# Substitutions in a minibinder against DNA polymerase III subunit chi

Target, the chi subunit from Pseudomonadota: MTEVHFYHNAHDLLGATCRLTAKAFGAGRKVTVLLPDAEHARTLDALLWTDPPTGFVPHVPSTSPLAGETPVTLTTSTPDGDWPHDDVLINLAPALPPRFEQFKMVVEVVGAEEHHRQPARERWRHYAAQGFAPTPHNMRRG

Starting binder, 71 residues: MTDEETDRLIEETREKVRAQPNIDDPIIPGPKLFEYYFNQLVAMPPSKEKEKRAKALAETADEQIKKLKAQ

Structure prediction before any mutation:
């Protein structure tokens, strides 16, 4: 059954996302990162090159022909059908990810500001209503 | 690094990787993914970001080649 984790109160949203992505990759997981727009994707792309404490994290867009060979994929869109991967979804988009139950784990990353928190409460309620008891993780100020 | 030095590093790294057709590692698991990154870097305009990525890719490639040869 899909595990749902909320990492909330992130004062550096994309830095936190980069560190969570690097941690999951270092644990041997395949990671799909869903971002709300191209600007967020460009920033995360740059961070994954040099910012993780463990060094470079390999990544491509989910639309790349190399997506199946690459442990981390970034996307700003959701597929009409099945997701190409089934391991870890890291979500920064405001809407509930469709077919999120295909993943073994969903990681919600939520900024500290209300405009991030309010849509995240709605996603939490939807996960809970479908029987996926979310686990909260409060990110301290960094 | 100057822009010319950055471009030279990219091409030298690419040549080193191409000389290792069996390069494989959990970080960059094969020559296709390396070529993807080299193509991206070559297409980038000169910038501090391009220099940072070139260095990161060169360090990664050097480590993978050393691991391959140390077997």
């Amino acid at each position: 059954m899909t595990e749902v984790h909320f990492y909330h109160n992130a004062h550096d949203l994309l830095g936190a996302t980069c560190r969570l992505t690097a941690k999951a990759f270092g644990a041997g997981r395949k990671v799909t990162v869903l971002l709300p727009d191209a600007e967020h994707a460009r920033t995360l792309d740059a961070l994954l090159w040099t910012d993780p404490p463990t060094g470079f994290v390999p990544h491509v867009p989910s639309t790349s022909p190399l997506a199946g060979e690459t442990p981390v994929t970034l996307t700003t869109s959701t597929p009409d059908g099945d997701w190409p991967h089934d391991d870890v979804l890291i979500n920064l988009a405001p809407a509930l990810p469709p077919r999120f139950e295909q993943f073994k784990m969903v990681v919600e990353v939520v900024g500290a500001e209300e405009h991030h928190r309010q849509p995240a409460r709605e996603r939490w309620r939807h996960y809970a209503a479908q029987g996926f008891a979310p686990t909260p993780h409060n990110m301290r100020r960094g | 690094m100057t822009d010319e030095e950055t471009d030279r590093l990219i091409e030298e790294t690419r040549e080193k990787v191409r000389a290792q057709p069996n390069i494989d590692d959990p970080i960059i698991p094969g020559p296709k993914l390396f070529e993807y990154y080299f193509n991206q870097l070559v297409a980038m305009p000169p910038s501090k970001e391009k220099e940072k990525r070139a260095k990161a890719l060169a360090e990664t490639a050097d480590e993978q080649i050393k691991k391959l040869k140390a077997q």

The site on the target includes a helix bearing Asp45, Trp49 and Thr50, a loop through Gly55, Phe56 and Pro58, a strand with His59 and Val60, and the stretch from Leu66 to Pro71. All structures and effects described here come from computational prediction, not measurement.

Each variant is made from the parent, the best design so far, and compared with it. Below, residues belong to the binder unless marked as the target's.

## 1. D7E + D25F + L33Y + A56R

Asp7 and Asp25 have no steady target contact. Leu33 grazes the patch around target Leu66, and Ala56 just reaches target Trp49.

The variant outperforms the start in silico and becomes the parent. Phe25 lies against target Phe56 and Pro58, while Tyr33 meets target Leu66 and hydrogen-bonds to target Thr70. Arg56 bonds to the backbone of target Pro52, Pro53 and Gly55. Glu7 makes no contact. The larger side chains probably fill unused space, though their contributions cannot be separated.

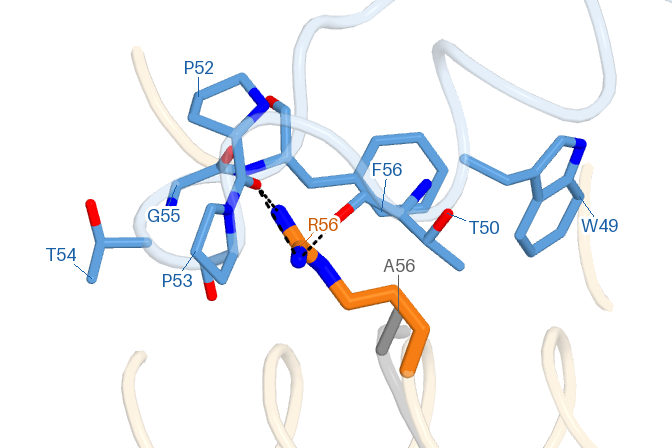
A56R, with the old side chain gray, the new one orange and target residues, including Trp49, Pro52 and Gly55, blue. Each close-up shows one of several predicted models, with close polar atoms joined by dashes; some don't hold up in repeat predictions, and the text doesn't count them.

## 2. D24Q

Asp24 sits in a loop, with no lasting target contact.

The substitution is predicted to destabilize the complex. Gln24 also finds no partner, and Leu57 loses its contact with target Phe56. The contacts offer no clear cause.

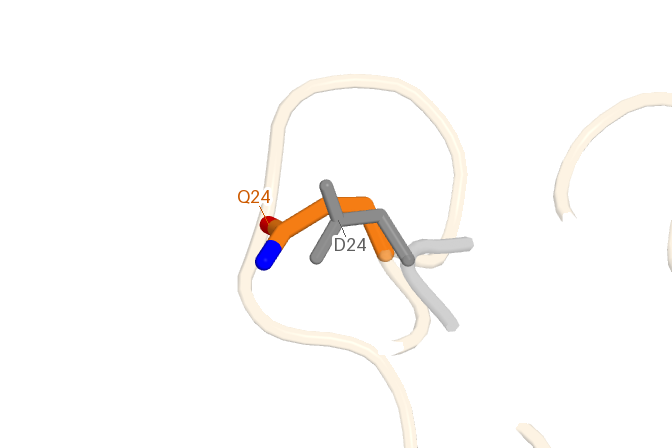
D24Q, with no target residue close enough to draw.

## 3. L41A + E49D + R53M

Leu41 and Arg53 both rest on target Trp49, and Arg53 forms a salt bridge with target Asp45. Glu49 brushes target Ala46.

This variant is expected to be a much weaker binder, and it cannot be placed reliably on the target. Losing the charge pair while trimming the cover over the tryptophan is a plausible cause.

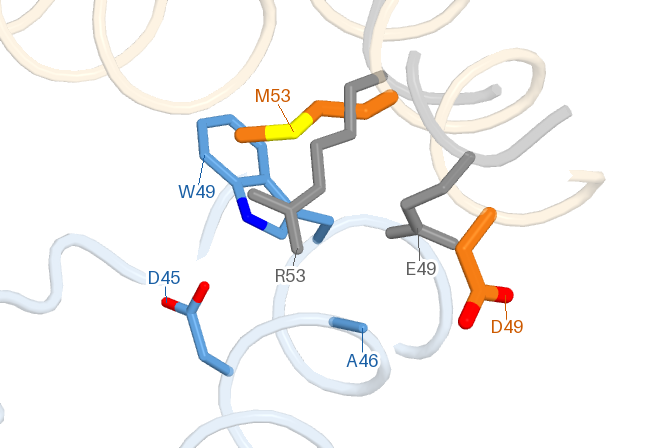
R53M and E49D beside target Asp45, Ala46 and Trp49.

## 4. I27G + P29L + Q64E

Ile27, in the loop, contacts target Phe25. Neither Pro29 nor Gln64 engages the target steadily.

Together the substitutions are predicted to stabilize the complex, and all are carried forward. None of the new residues makes a steady contact, so direct interactions do not explain the gain. Adding a glycine and removing a proline may let the loop settle differently.

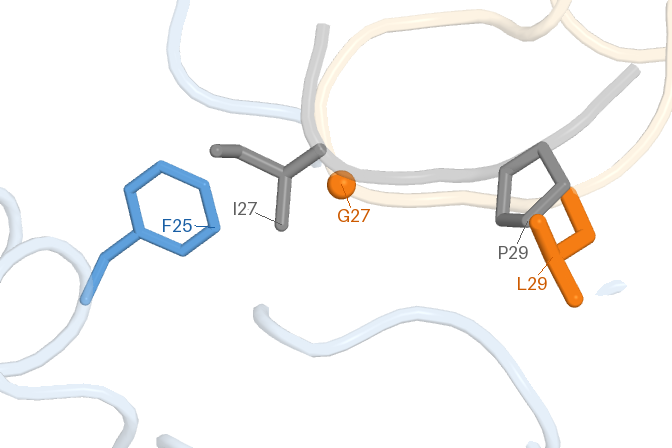
I27G and P29L near target Phe25.

## 5. Y33K + Y37L + R56T + T60M

In this parent, Tyr33 contacts target Leu66 and Glu69. Tyr37 lies on target Trp49 and Phe56 and bonds to the backbone of target His59. Arg56 also bonds to target backbone, and Thr60 touches target Phe56.

The variant underperforms badly in silico, with no dependable binding position. Removing both aromatic rings and the arginine probably costs too much packing and hydrogen bonding at once.

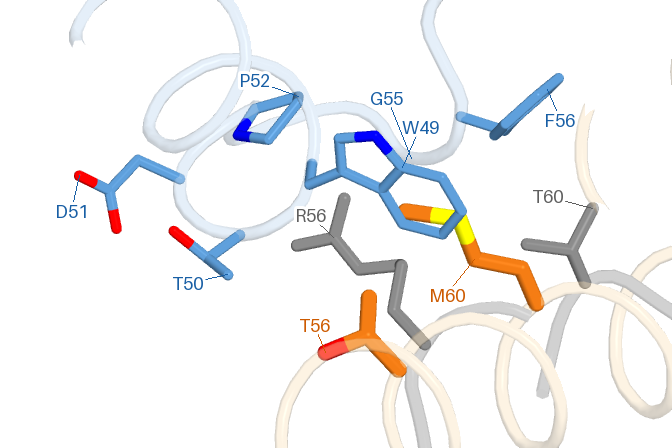
R56T and T60M with target Trp49, Thr50, Gly55 and Phe56.

## 6. R53D

Arg53, on helix 3, pairs with target Asp45 and leans on target Trp49.

This change alone is predicted to destabilize the complex severely, and no trustworthy pose emerges. Aspartate likely places a negative charge near target Asp45 and is too short to cover the tryptophan.

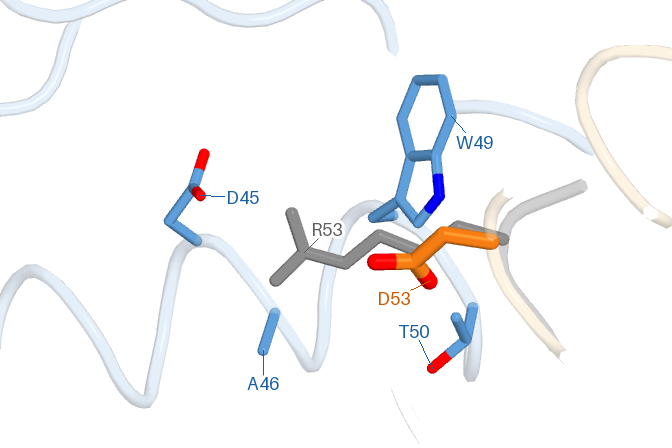
R53D facing target Asp45, Ala46, Trp49 and Thr50.

## 7. I28G

Loop residue Ile28 sits against target Pro58 and Pro71.

The variant is expected to be a much stronger binder and becomes the parent. Gly28 makes no steady contact, but Leu29 now reaches target Pro71, while Leu41 leaves target Trp49. Glycine may give the loop the freedom to seat its neighboring leucine on the prolines.

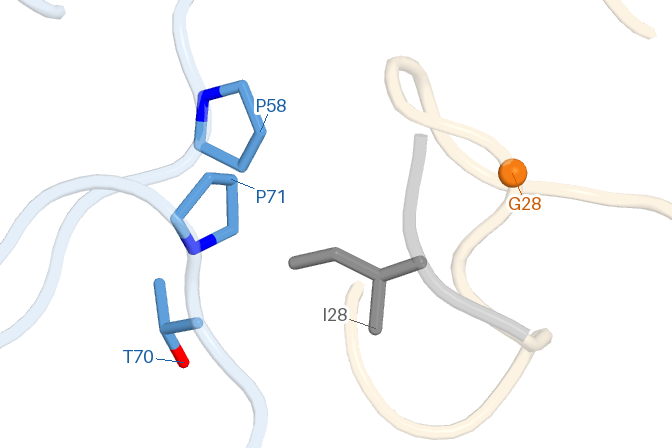
I28G near target Pro58, Thr70 and Pro71.

## 8. L57T

Leu57, on helix 3, presses against target Trp49.

The threonine variant underperforms in silico. Thr57 only skims target Trp49 and Phe56, although Leu41 regains the tryptophan. A shorter, more polar side chain probably covers this aromatic patch less well.

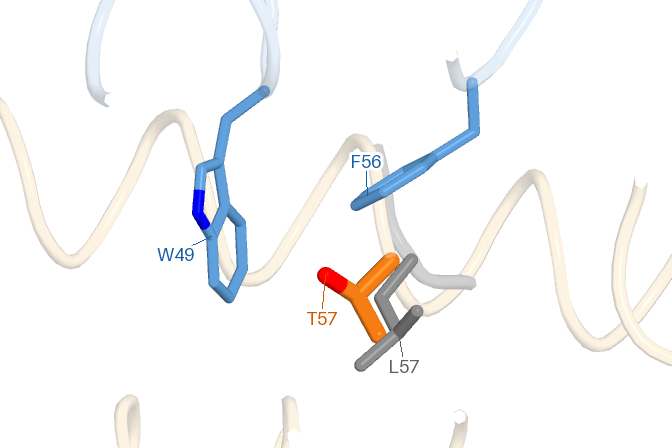
L57T beside target Trp49 and Phe56.

## 9. G27F + Y37Q + R53K

Gly27 grazes target Phe25, Tyr37 spans target Trp49, Phe56 and His59, and Arg53 pairs with target Asp45.

A far weaker binder is expected, and its placement is uncertain. Lysine keeps the positive charge, but that is not enough in this combination. The lost ring at 37, the shorter reach at 53 or a stiffer loop could each contribute.

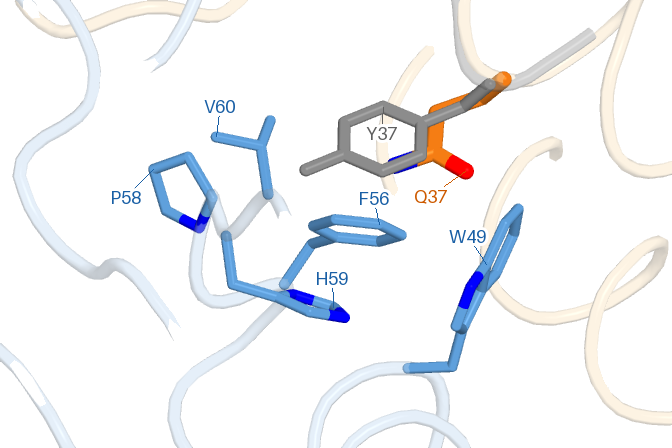
Y37Q, laid onto the parent's pose, with target Trp49, Phe56 and His59.

## 10. P26W + L29Y + K52Q + R53F

Pro26 has only glancing contacts, and Leu29 covers target Pro58 and Pro71. Lys52 touches target Thr50, while Arg53 engages target Asp45 and Trp49.

The set is predicted to destabilize the complex greatly. Trp26 reaches target Pro58, but Tyr29 leaves the prolines and Gln52 loosens. Phe53 lies on target Ala46, Trp49 and Thr50 without the salt bridge. The added packing, and a new bridge from Glu49 to target Arg42, apparently cannot offset these losses.

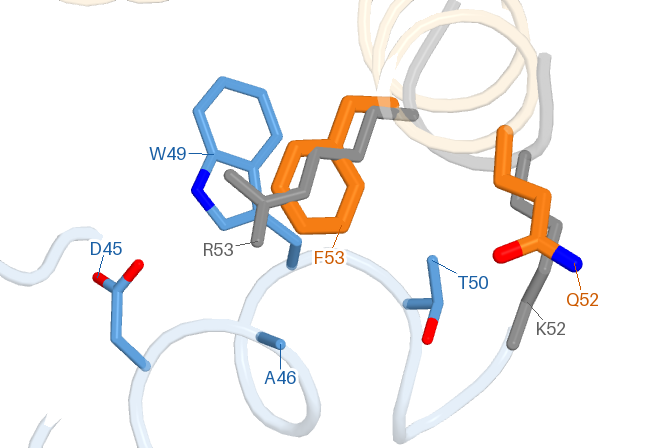
R53F and K52Q with target Asp45, Ala46, Trp49 and Thr50.

## 11. G27V + L29M + K32H + T60I

Gly27 brushes target Phe25, Leu29 covers the target prolines, and Thr60 meets target Phe56. Lys32 lies along target Leu66 and forms a salt bridge with target Glu69.

In silico, the variant underperforms by a wide margin. Each new residue keeps the same partners, but His32 offers a hydrogen bond in place of the salt bridge, and Arg56 loses several contacts. The missing charge or reduced loop freedom may be responsible.

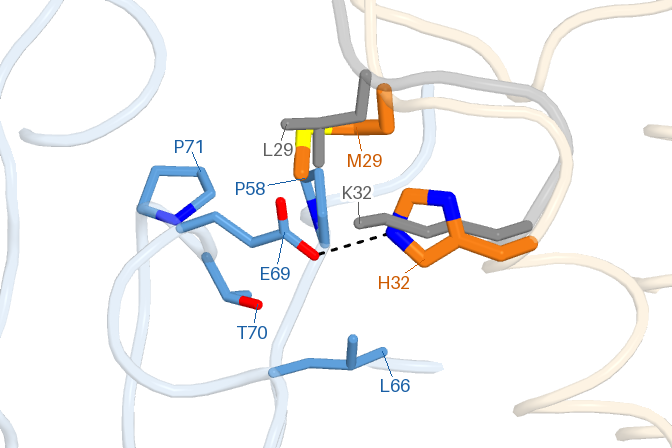
L29M and K32H with target Pro58, Leu66, Glu69 and Pro71.

## 12. K32G

Lys32, on helix 2, contacts target Leu66 and Glu69.

Removing its side chain is predicted to destabilize the complex sharply. The binder adopts a different pose, with Gly32 just reaching target Phe56. Lysine may anchor this edge of the interface, and glycine may also loosen the helix.

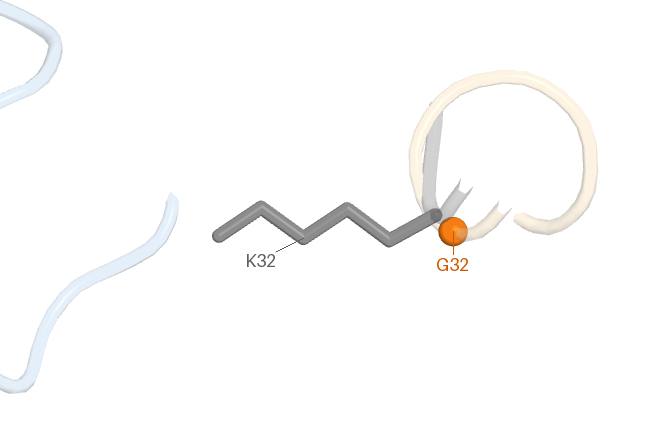
K32G, with the parent laid onto the new pose and no target residue close enough to draw.

## 13. L29Y + E49S + R56I

Leu29 rests on target Pro58 and Pro71, and Glu49 skims target Ala46. Arg56 bonds to the backbone of target Trp49, Pro52 and Gly55.

The result is expected to be a much weaker binder. Tyr29 bonds to the backbone of target Phe56 but gives up target Pro71, and Ser49 has no partner. Ile56 touches target Trp49 and Thr50, but its side chain cannot donate hydrogen bonds, a likely part of the cost.

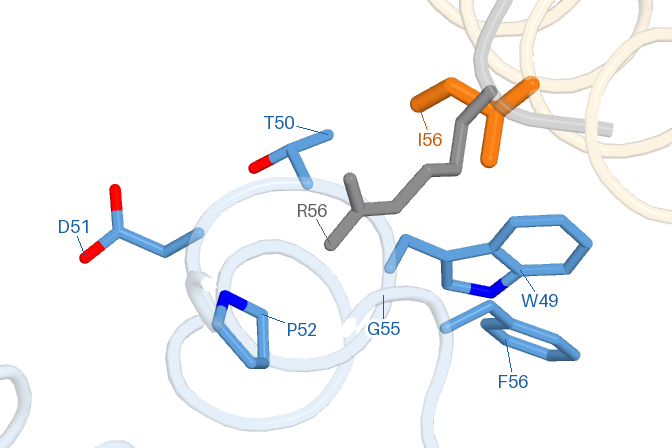
R56I among target Trp49, Thr50, Pro52 and Gly55.

## 14. Y33F + Y37F + R56H

Tyr33 hydrogen-bonds to target Thr70, and Tyr37 to the backbone of target His59. Arg56 bonds to the backbone of target Trp49, Pro52 and Gly55.

The variant performs about as well as the parent in silico, and the parent stays. Both phenylalanines keep their packing, His56 bonds to the backbone of target Trp49 and Gly55, and Pro26 and Leu57 gain target Phe56. This suggests the hydroxyls are dispensable here and that histidine can stand in as a donor.

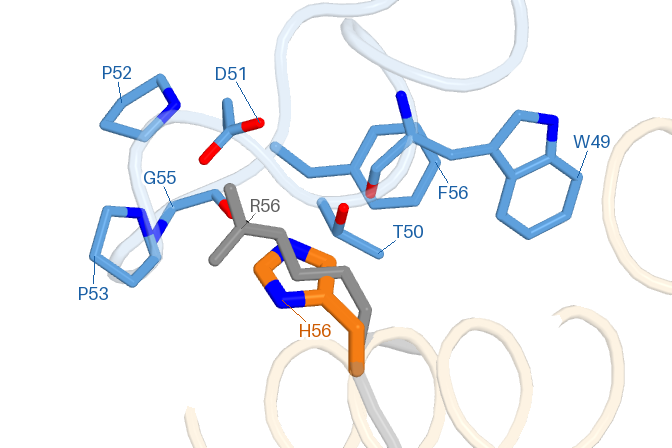
R56H among target Trp49, Thr50, Pro53, Gly55 and Phe56.

## 15. Y37I

Tyr37, on helix 2, lies against target Trp49 and Phe56 and bonds to target His59.

Isoleucine is predicted to destabilize the complex strongly. It still touches both aromatics, but Tyr33 shifts from target Leu66 and Thr70 toward target His59, and Lys32 loses its salt bridge. Since variant 14 tolerates phenylalanine, the ring probably matters more than the hydrogen bond.

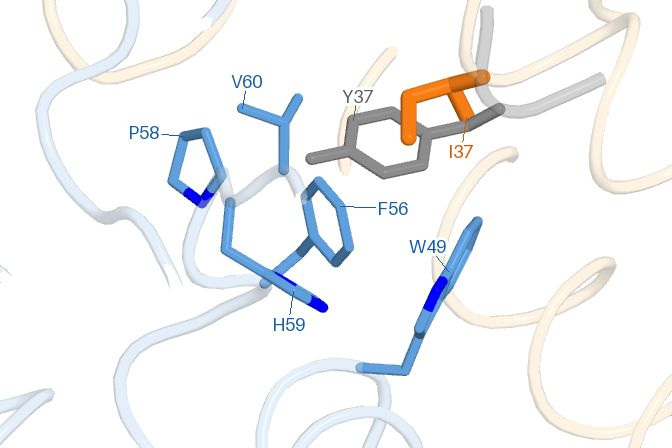
Y37I with target Trp49, Phe56, His59 and Val60.

## 16. F25W + P26I + Y33L + R56N

Phe25 covers target Phe56 and Pro58, which Pro26 only grazes. Tyr33 engages target Leu66 and Thr70, and Arg56 holds the target backbone.

This combination underperforms heavily in silico. Trp25 keeps the same partners and Ile26 gains the target prolines, but Leu29 loses them. Leu33 makes only faint contact, and Asn56 retains just the bond to target Trp49. Shorter reach at 33 and 56 may add to the disturbance of the loop.

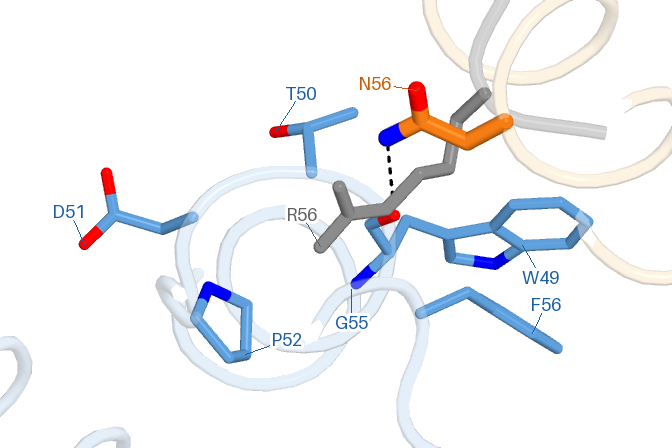
R56N near target Trp49, Pro52 and Gly55.

## 17. Y36F

Tyr36 sits on target Val60 and Leu66.

The variant is expected to be a weaker binder. Phe36 keeps both contacts, while Thr60 loses target Phe56 and Arg56 shifts its packing. The hydroxyl has no evident bonding partner, so the reason is unclear.

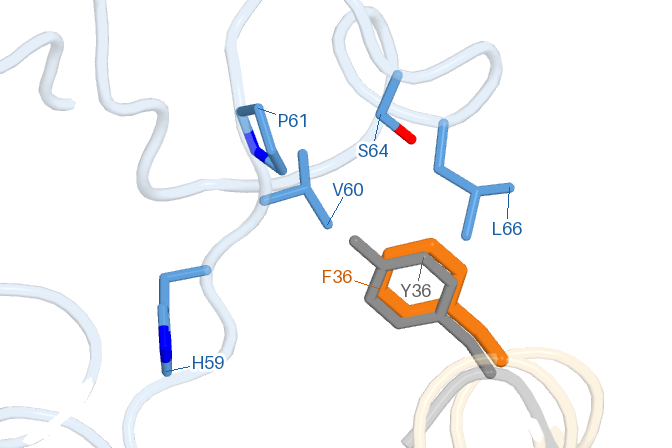
Y36F beside target Val60, Pro61, Ser64 and Leu66.

## 18. F25P + L29N + R53M

Phe25 and Leu29 together cover target Phe56, Pro58 and Pro71. Arg53 pairs with target Asp45.

These substitutions are predicted to destabilize the complex substantially. Pro25 makes no steady contact, Asn29 turns to target Glu69, and Lys32 leaves target Leu66. Met53 touches target Ala46 and Trp49 but carries no charge. Lost loop packing and the missing salt bridge may both contribute.

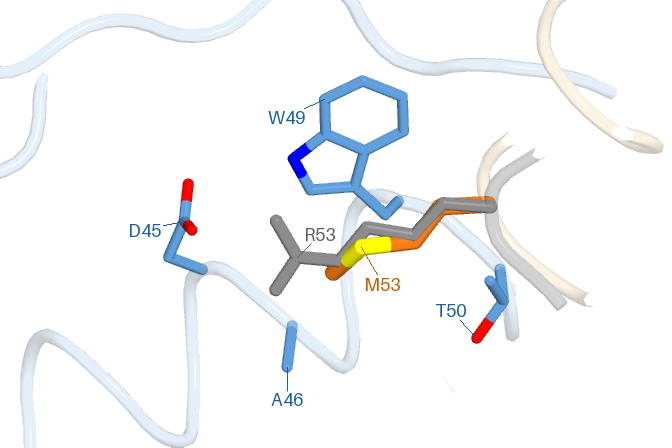
R53M with target Asp45, Ala46, Trp49 and Thr50.

## The final design

Variant 7 is the best overall, carrying D7E + D25F + I27G + I28G + P29L + L33Y + A56R + Q64E. It is expected to be a much stronger binder than the start, and its interface is predicted with confidence.

Final sequence: MTDEETERLIEETREKVRAQPNIDFPGGLGPKYFEYYFNQLVAMPPSKEKEKRAKRLAETADEEIKKLKAQ

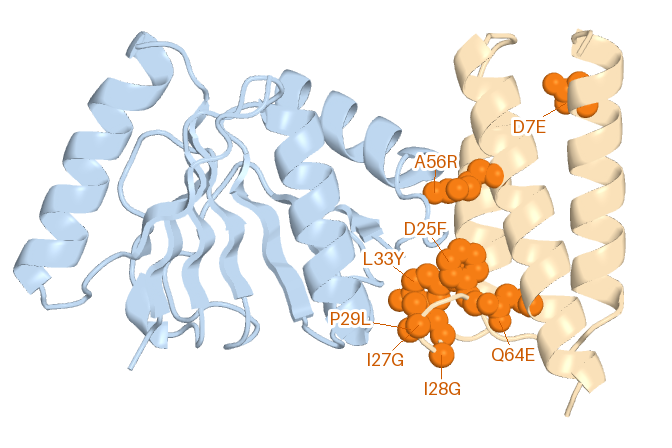
The final complex, with the target pale blue, the binder pale orange and side chains that differ from the start as orange spheres.

## What this target wants

At target Trp49 and Phe56, the predictions favor an aromatic ring at binder position 37, supported by Leu57 and Thr60. Beside that patch they favor Arg53, pairing with target Asp45, and a donor such as arginine or histidine at 56 that reaches the backbone of target Trp49 and Gly55.

Around target Leu66 and Glu69, the preferred residues are Lys32, an aromatic at 33 and Tyr36. In the binder loop, Phe25 and Leu29 cover the target prolines, with glycines at 27 and 28. Only the benefit of Gly28 is shown in isolation.

The predictions disfavor a negative charge at 53, glycine at 32, isoleucine at 37, threonine at 57, phenylalanine at 36 and glutamine at 24. Variants that add hydrophobic bulk while giving up salt bridges or backbone hydrogen bonds also fare poorly, though that evidence comes from combined substitutions.